User: How can a nanobody cover a helical surface where hydrophobic side chains lie among arginines and glutamates that need polar partners? The target is an antitoxin VbhA family protein from Burkholderiaceae.

Target sequence: MAKKLNSTERQRELRERFRQADAISRLEGYEPDDFEEAQKERLIVGEITAEEFIAIMAAYAREGALGRMR

Starting nanobody: QVQLQESGGGLVQAGGSLRLSCTYSGQTSGIFAMGWFRQAPGKERETVATIRIGNGRTQYADAVKGRFTISRDNAKDTVYLEMNSLKPEDTAVYYCASFDLDYYDGGFDNWGQGTQVTVSS

Predicted starting complex, target first:
């Protein structure tokens, strides 16, 4: 089922929230890759929820960790 | 609402070690990051360490790098701060806090009551 798009005001709030979230990571030289940036945009427009975003990024990190462990 | 409870504080000799725990519960599915912060008397509260939920990336204040480790138990909704090589300068009230993507209030949204860490020489 298609998700309802977020209002313009809600999208601005989420972009600011992600600016704050990225500041948490930036001191260690972390740069979000294209996959993460795409998922952020999906959350901002309302295609996915915050819970879905976090689950997607956890699965993504797990696949990367499994690759490095091999 | 997210509920946060710190534990593990106490009195320890310089050079010693201590592990703080923070259990979080409630509406936790939107938590992007957890953090440990501290405030010594007469000073502003400062970031000690953060951990991003999901990918596990961590950040540390320069003053604690190499001595403190933040970690998370995925099964227990618990974040730890392992503190080694403690110095009198580490004496402070230590706070756990959460950063939720669904809630906006500038910075970390929810805070525990704090646990006192005192490092004697």
């Amino acid at each position: 089922m298609a998700k309802k798009l977020n209002s313009t005001e809600r999208q601005r709030e989420l972009r600011e929230r992600f600016r704050q979230a990225d500041a948490i990571s930036r001191l260690e030289g972390y740069e979000p890759d294209d996959f993460e940036e795409a998922q952020k945009e999906r959350l901002i427009v309302g295609e996915i929820t915050a819970e879905e975003f976090i689950a997607i990024m956890a699965a993504y990190a797990r696949e990367g960790a499994l690759g490095r462990m091999r | 609402q997210v509920q946060l409870q710190e534990s593990g504080g106490g009195l320890v000799q310089a050079g010693g070690s201590l592990r703080l725990s923070c259990t979080y519960s409630g509406q936790t599915s939107g938590i992007f990051a957890m953090g440990w912060f501290r405030q010594a008397p007469g000073k502003e509260r400062e970031t000690v360490a953060t951990i991003r939920i999901g990918n596990g990336r961590t950040q540390y204040a320069d003053a604690v790098k190499g001595r403190f480790t933040i970690s998370r138990d995925n099964a227990k909704d618990t974040v730890y701060l392992e503190m080694n090589s403690l110095k009198p300068e580490d004496t402070a009230v230590y706070y756990c806090a959460s950063f939720d993507l669904d809630y906006y209030d500038g910075g970390f949204d929810n805070w525990g009551q704090g646990t006192q860490v005192t490092v004697s020489s």

Advisor: It has to bury the nonpolar surface while pairing the charges or leaving them in water. At the start, binder Phe32, Phe99, Leu101 and Phe108 lie against the target's helices, while CDR3 meets target Arg17 with backbone hydrogen bonds and a salt bridge. Numbering is sequential along each chain, without an antibody scheme.

All structures and binding effects here are computed, not measured. Each round makes one substitution in the template, meaning the best design so far.

User: What does F32L do in CDR1?

Advisor: The variant is predicted to bind more weakly. Binder Phe32 rests against target Ala21 and Phe53, and with leucine the nanobody has no reliable placement. Leucine is still hydrophobic, so the ring's size or flat shape may matter.

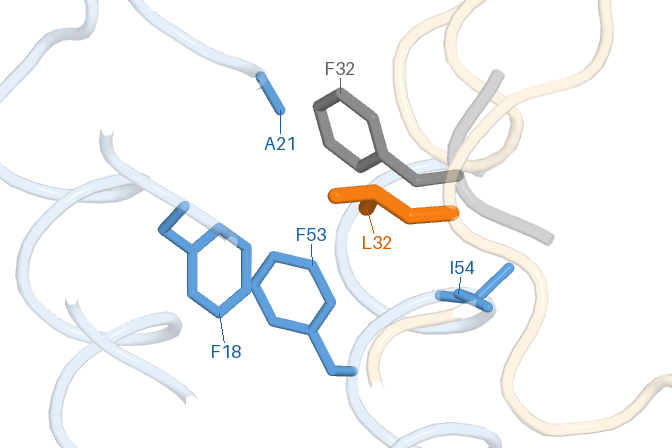
F32L near target Ala21 and Phe53, with the old side chain gray, the new one orange and target residues blue. Each close-up shows one of several predicted models, with close polar atoms joined by dashes; the text follows the consensus of the predictions, so the two can differ.

User: And F32Y?

Advisor: It too is predicted to bind more weakly. Tyrosine keeps the ring that meets target Ala21 and Phe53, but the modelled complex is uncertain. Its hydroxyl may be costly to bury there.

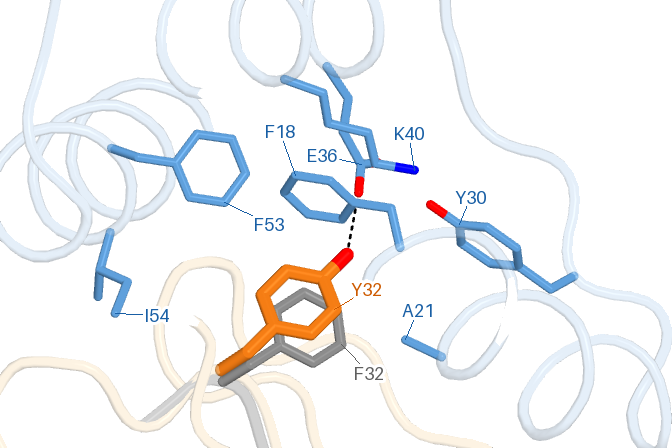
F32Y among target Phe18, Ala21 and Phe53.

User: How does F99M fare in CDR3?

Advisor: This design is predicted to bind much more weakly. Binder Phe99 spans target Arg17, Gln20, Ala21 and Ile24, and no dependable arrangement emerges with methionine. A flexible chain probably cannot replace a broad ring across that helix face.

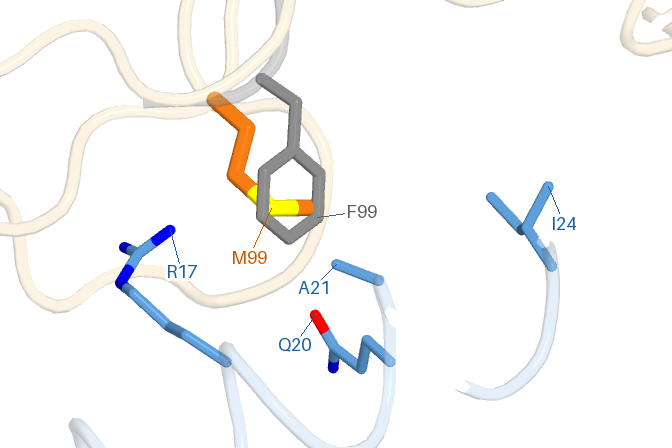
F99M with target Arg17, Gln20, Ala21 and Ile24.

User: What about Y104F, in the same loop?

Advisor: Predicted binding is essentially unchanged, so the template stays. Either ring lies against target Glu16, suggesting that the hydroxyl adds little.

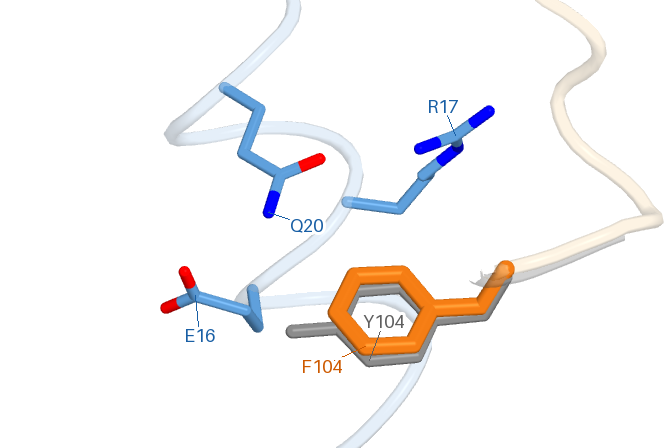
Y104F beside target Glu16, Arg17 and Gln20.

User: What happens with G107S, further along CDR3?

Advisor: Weaker binding is predicted. The backbone of binder Gly107 hydrogen-bonds to target Arg17 and Gln20, whereas the serine variant cannot be placed with confidence. Even a small side chain may crowd this close approach or alter the loop's turn.

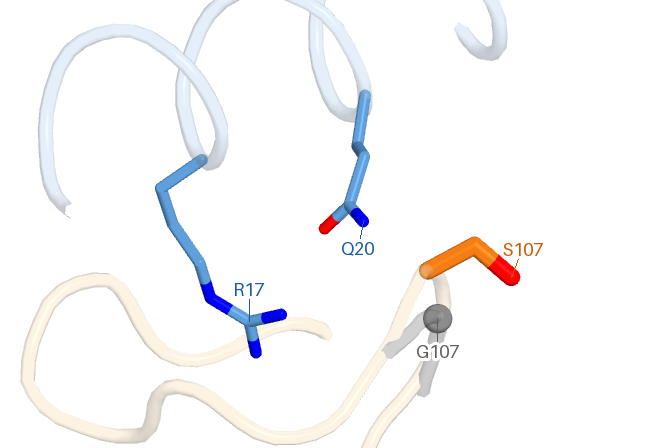
G107S with target Arg17 and Gln20.

User: And G106N, next door?

Advisor: The nanobody is predicted to bind more tightly, and G106N enters the template. Both glycine and asparagine only graze target Arg17 and Gln20, and binder Asp102 loses its salt bridge to target Arg10. The contacts do not explain the gain.

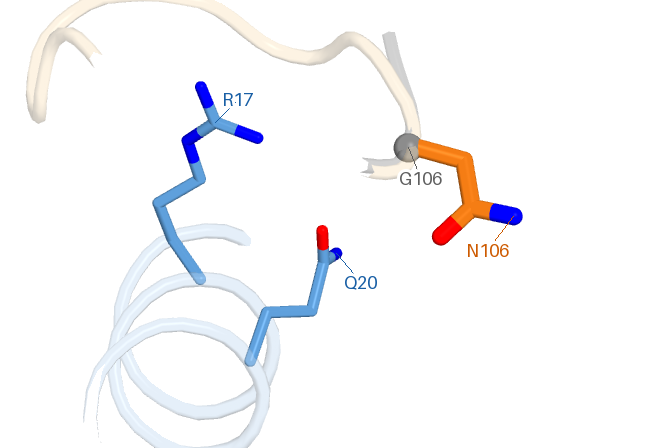
G106N near target Arg17 and Gln20.

User: What does F32Y do on this new template?

Advisor: Again it is predicted to bind more weakly. Tyrosine keeps the contacts with target Ala21 and Phe53 and adds target Phe18, but binder Arg52 now sits near target Lys40. Repulsion between those positive charges, or burial of the hydroxyl, may outweigh the added packing.

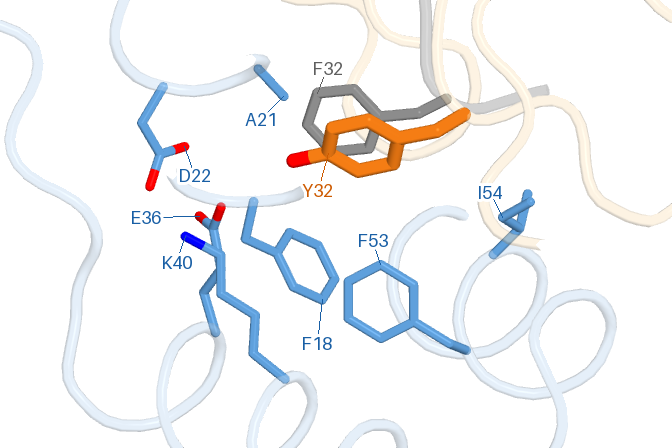
F32Y with target Phe18, Ala21, Lys40 and Phe53.

User: How about S29L in CDR1?

Advisor: With leucine, the design is expected to bind more weakly. Both side chains touch target Glu51, so the extra bulk finds no new partner. A small polar residue plausibly suits that carboxylate better.

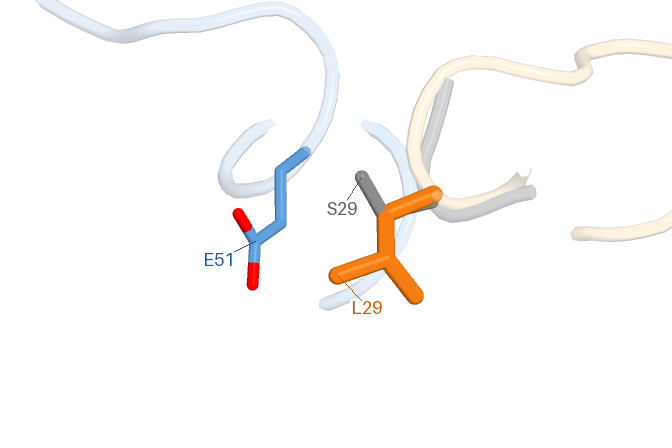
S29L beside target Glu51.

User: What comes of Y103A in CDR3?

Advisor: Tighter binding is predicted, making the template Y103A/G106N. The hydrogen bond to target Arg17 comes from the backbone, so it survives removal of the ring, and binder Asp102 regains its salt bridge to target Arg10. The smaller residue may let the loop settle more favorably.

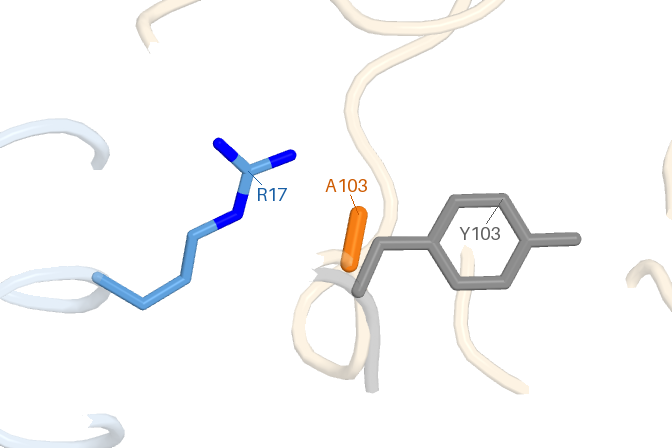
Y103A beside target Arg17.

User: And D100Q, earlier in that loop?

Advisor: It is predicted to bind more weakly. The backbone hydrogen bond to target Arg17 remains, but binder Leu101 leaves target Ile54 and binder Asp102 loses target Arg10. Aspartate may help hold its neighbors in position.

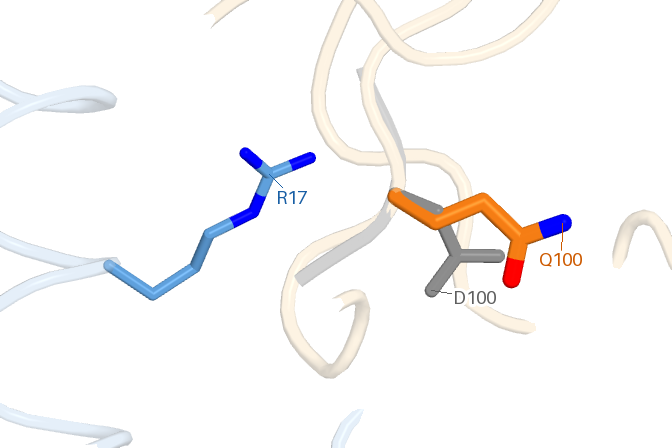
D100Q with target Arg17.

User: What does the round with G107P show?

Advisor: Predicted binding is far weaker. Where glycine hydrogen-bonds to target Arg17 and Gln20, proline yields no trustworthy complex. It restricts the backbone and lacks an amide hydrogen, either of which could disrupt this part of CDR3.

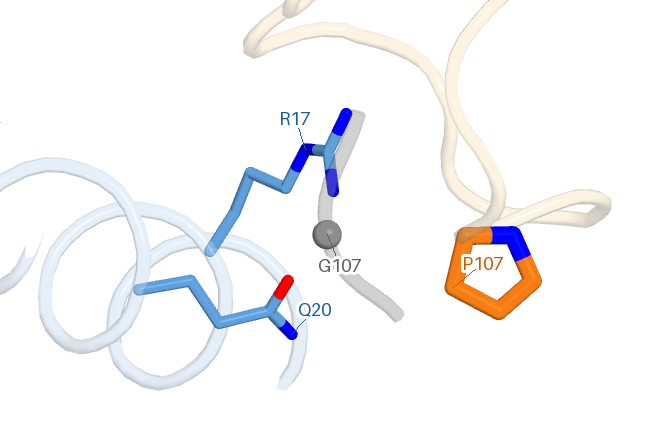
G107P laid onto the template's pose, with target Arg17 and Gln20.

User: How does R57H fare in CDR2?

Advisor: It is predicted to bind about as tightly as the template and is not carried forward. Histidine leans on target Tyr30 as arginine does, so a full positive charge seems unnecessary. Binder Asn55 gains a hydrogen bond to the same tyrosine, without evident net benefit.

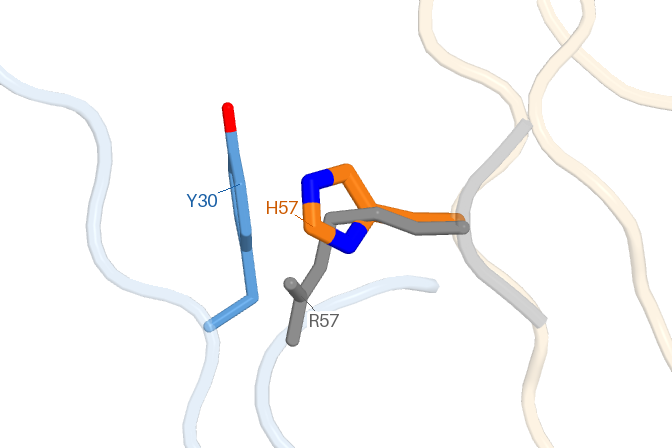
R57H beside target Tyr30.

User: Back in CDR3, what about D100Y?

Advisor: This variant is predicted to bind much more weakly. Tyrosine keeps the backbone bond to target Arg17 and adds a hydrogen bond to target Glu51, while binder Leu101 trades target Ile54 for Leu43. Both substitutions at position 100 cost the Ile54 contact, suggesting that the seating of Leu101 matters more than an extra hydrogen bond.

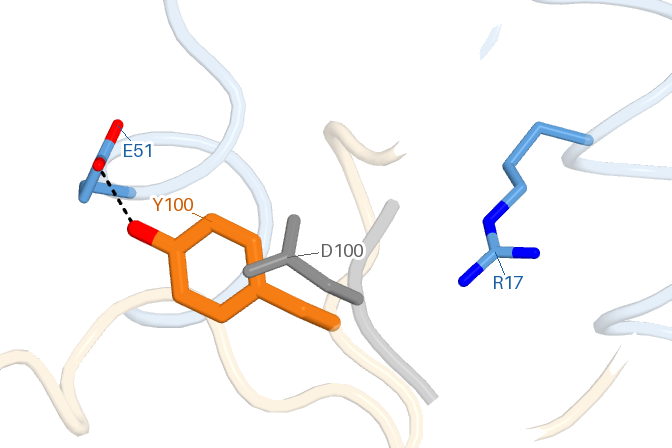
D100Y with target Arg17 and Glu51.

User: And F108L, near the end of CDR3?

Advisor: Much weaker binding is expected. Binder Phe108 covers target Ile24, but leucine makes no lasting contact and the nanobody shifts. Binder Phe32 moves from target Phe53 to Arg17, Phe18 and Ile54, binder Phe99 leaves target Arg17, and binder Gln59 leaves target Leu27. The ring may therefore brace the orientation of the whole interface.

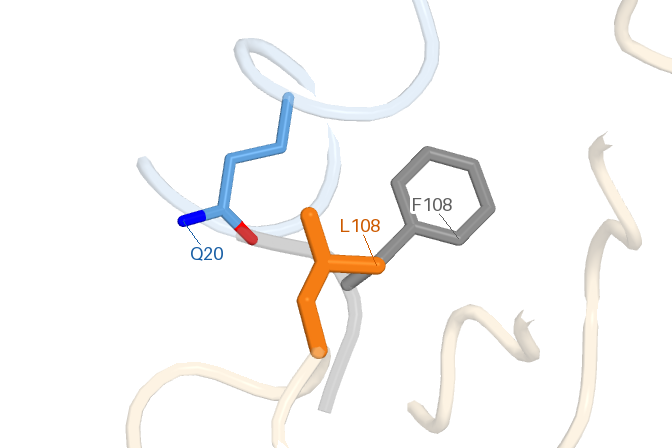
F108L near target Gln20, with the old binder laid onto the new pose.

User: What does G107L do?

Advisor: The design is predicted to bind far more weakly. No clear binding geometry replaces glycine's bonds to target Arg17 and Gln20. Together with serine and proline, this suggests that the position needs glycine's small size or backbone freedom.

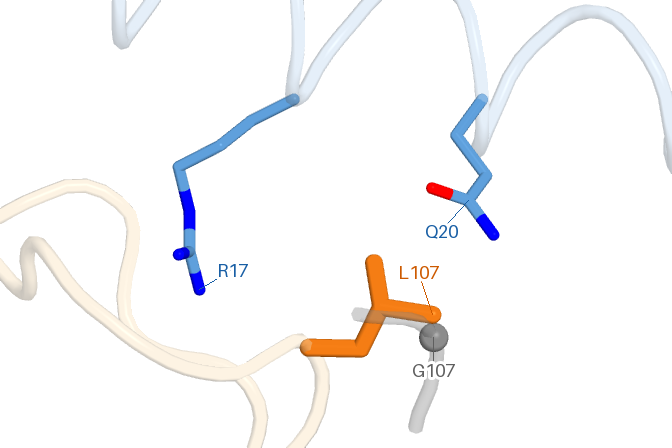
G107L with target Arg17 and Gln20.

User: How about F32N in CDR1?

Advisor: Predicted binding weakens sharply. The ring against target Ala21 and Phe53 is gone, and the nanobody's placement becomes uncertain. Asparagine offers neither aromatic shape nor hydrophobic bulk, which may explain a larger penalty than with leucine or tyrosine.

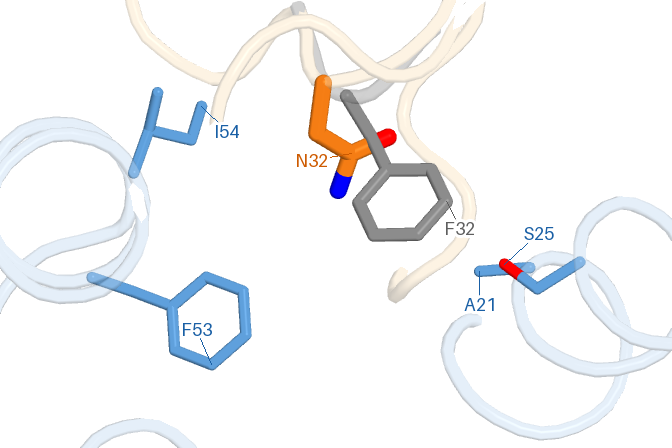
F32N laid onto the template's pose, with target Ala21, Ser25, Phe53 and Ile54.

User: And N55T in CDR2?

Advisor: It is predicted to bind more tightly and joins the template. Asparagine only brushes target Tyr30 and Ala61, whereas threonine nestles against target Met57 and Ala61. Its methyl group probably suits that nonpolar patch better than an amide does.

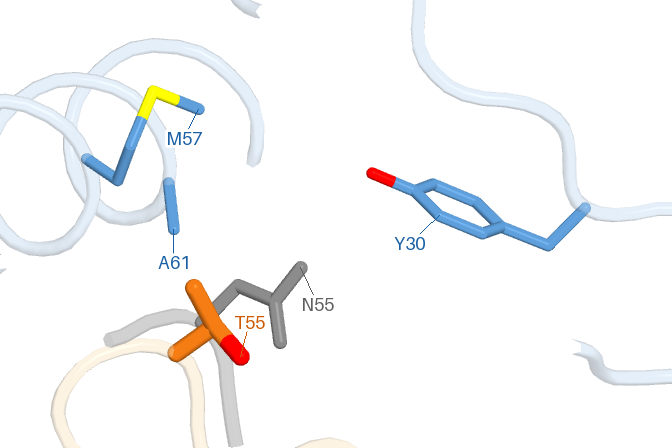
N55T with target Tyr30, Met57 and Ala61.

User: Which design comes out best overall?

Advisor: N55T/Y103A/G106N, which is predicted to bind much more tightly than the start, with moderate confidence in its modelled interface.

Final sequence: QVQLQESGGGLVQAGGSLRLSCTYSGQTSGIFAMGWFRQAPGKERETVATIRIGTGRTQYADAVKGRFTISRDNAKDTVYLEMNSLKPEDTAVYYCASFDLDAYDNGFDNWGQGTQVTVSS

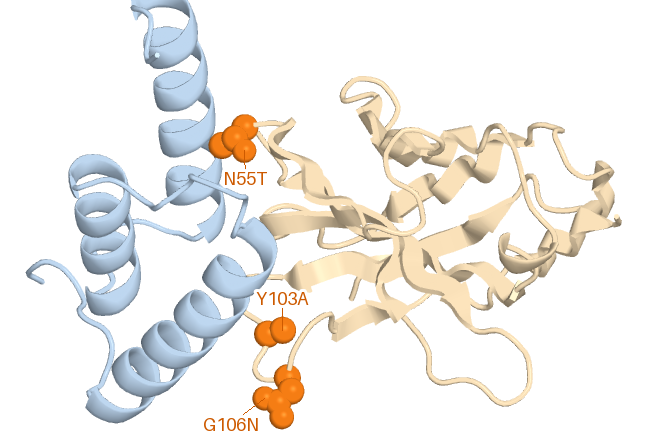
The final complex, with the target pale blue, the binder pale orange and the N55T/Y103A/G106N side chains as orange spheres.

User: So what does this target want from a binder?

Advisor: The predictions favor phenylalanine at binder positions 32, 99 and 108, covering the surface around target Ala21, Ile24 and Phe53, with binder Leu101 reaching target Ile54. They also favor a CDR3 that offers its backbone to target Arg17 and Gln20, with aspartate at 100, alanine at 103, asparagine at 106 and glycine at 107. Threonine at binder position 55 suits the patch at target Met57 and Ala61.

Binder Arg52, Asp102 and Asp109 pair with target Glu36, Arg10 and Arg17 respectively, though no substitution tests them directly. Binder positions 57 and 104 tolerate histidine and phenylalanine respectively.

In the binder, the predictions argue against replacing the core phenylalanines, even with tyrosine at 32, against leucine at 29 or larger residues at 100, and against adding a side chain at 107.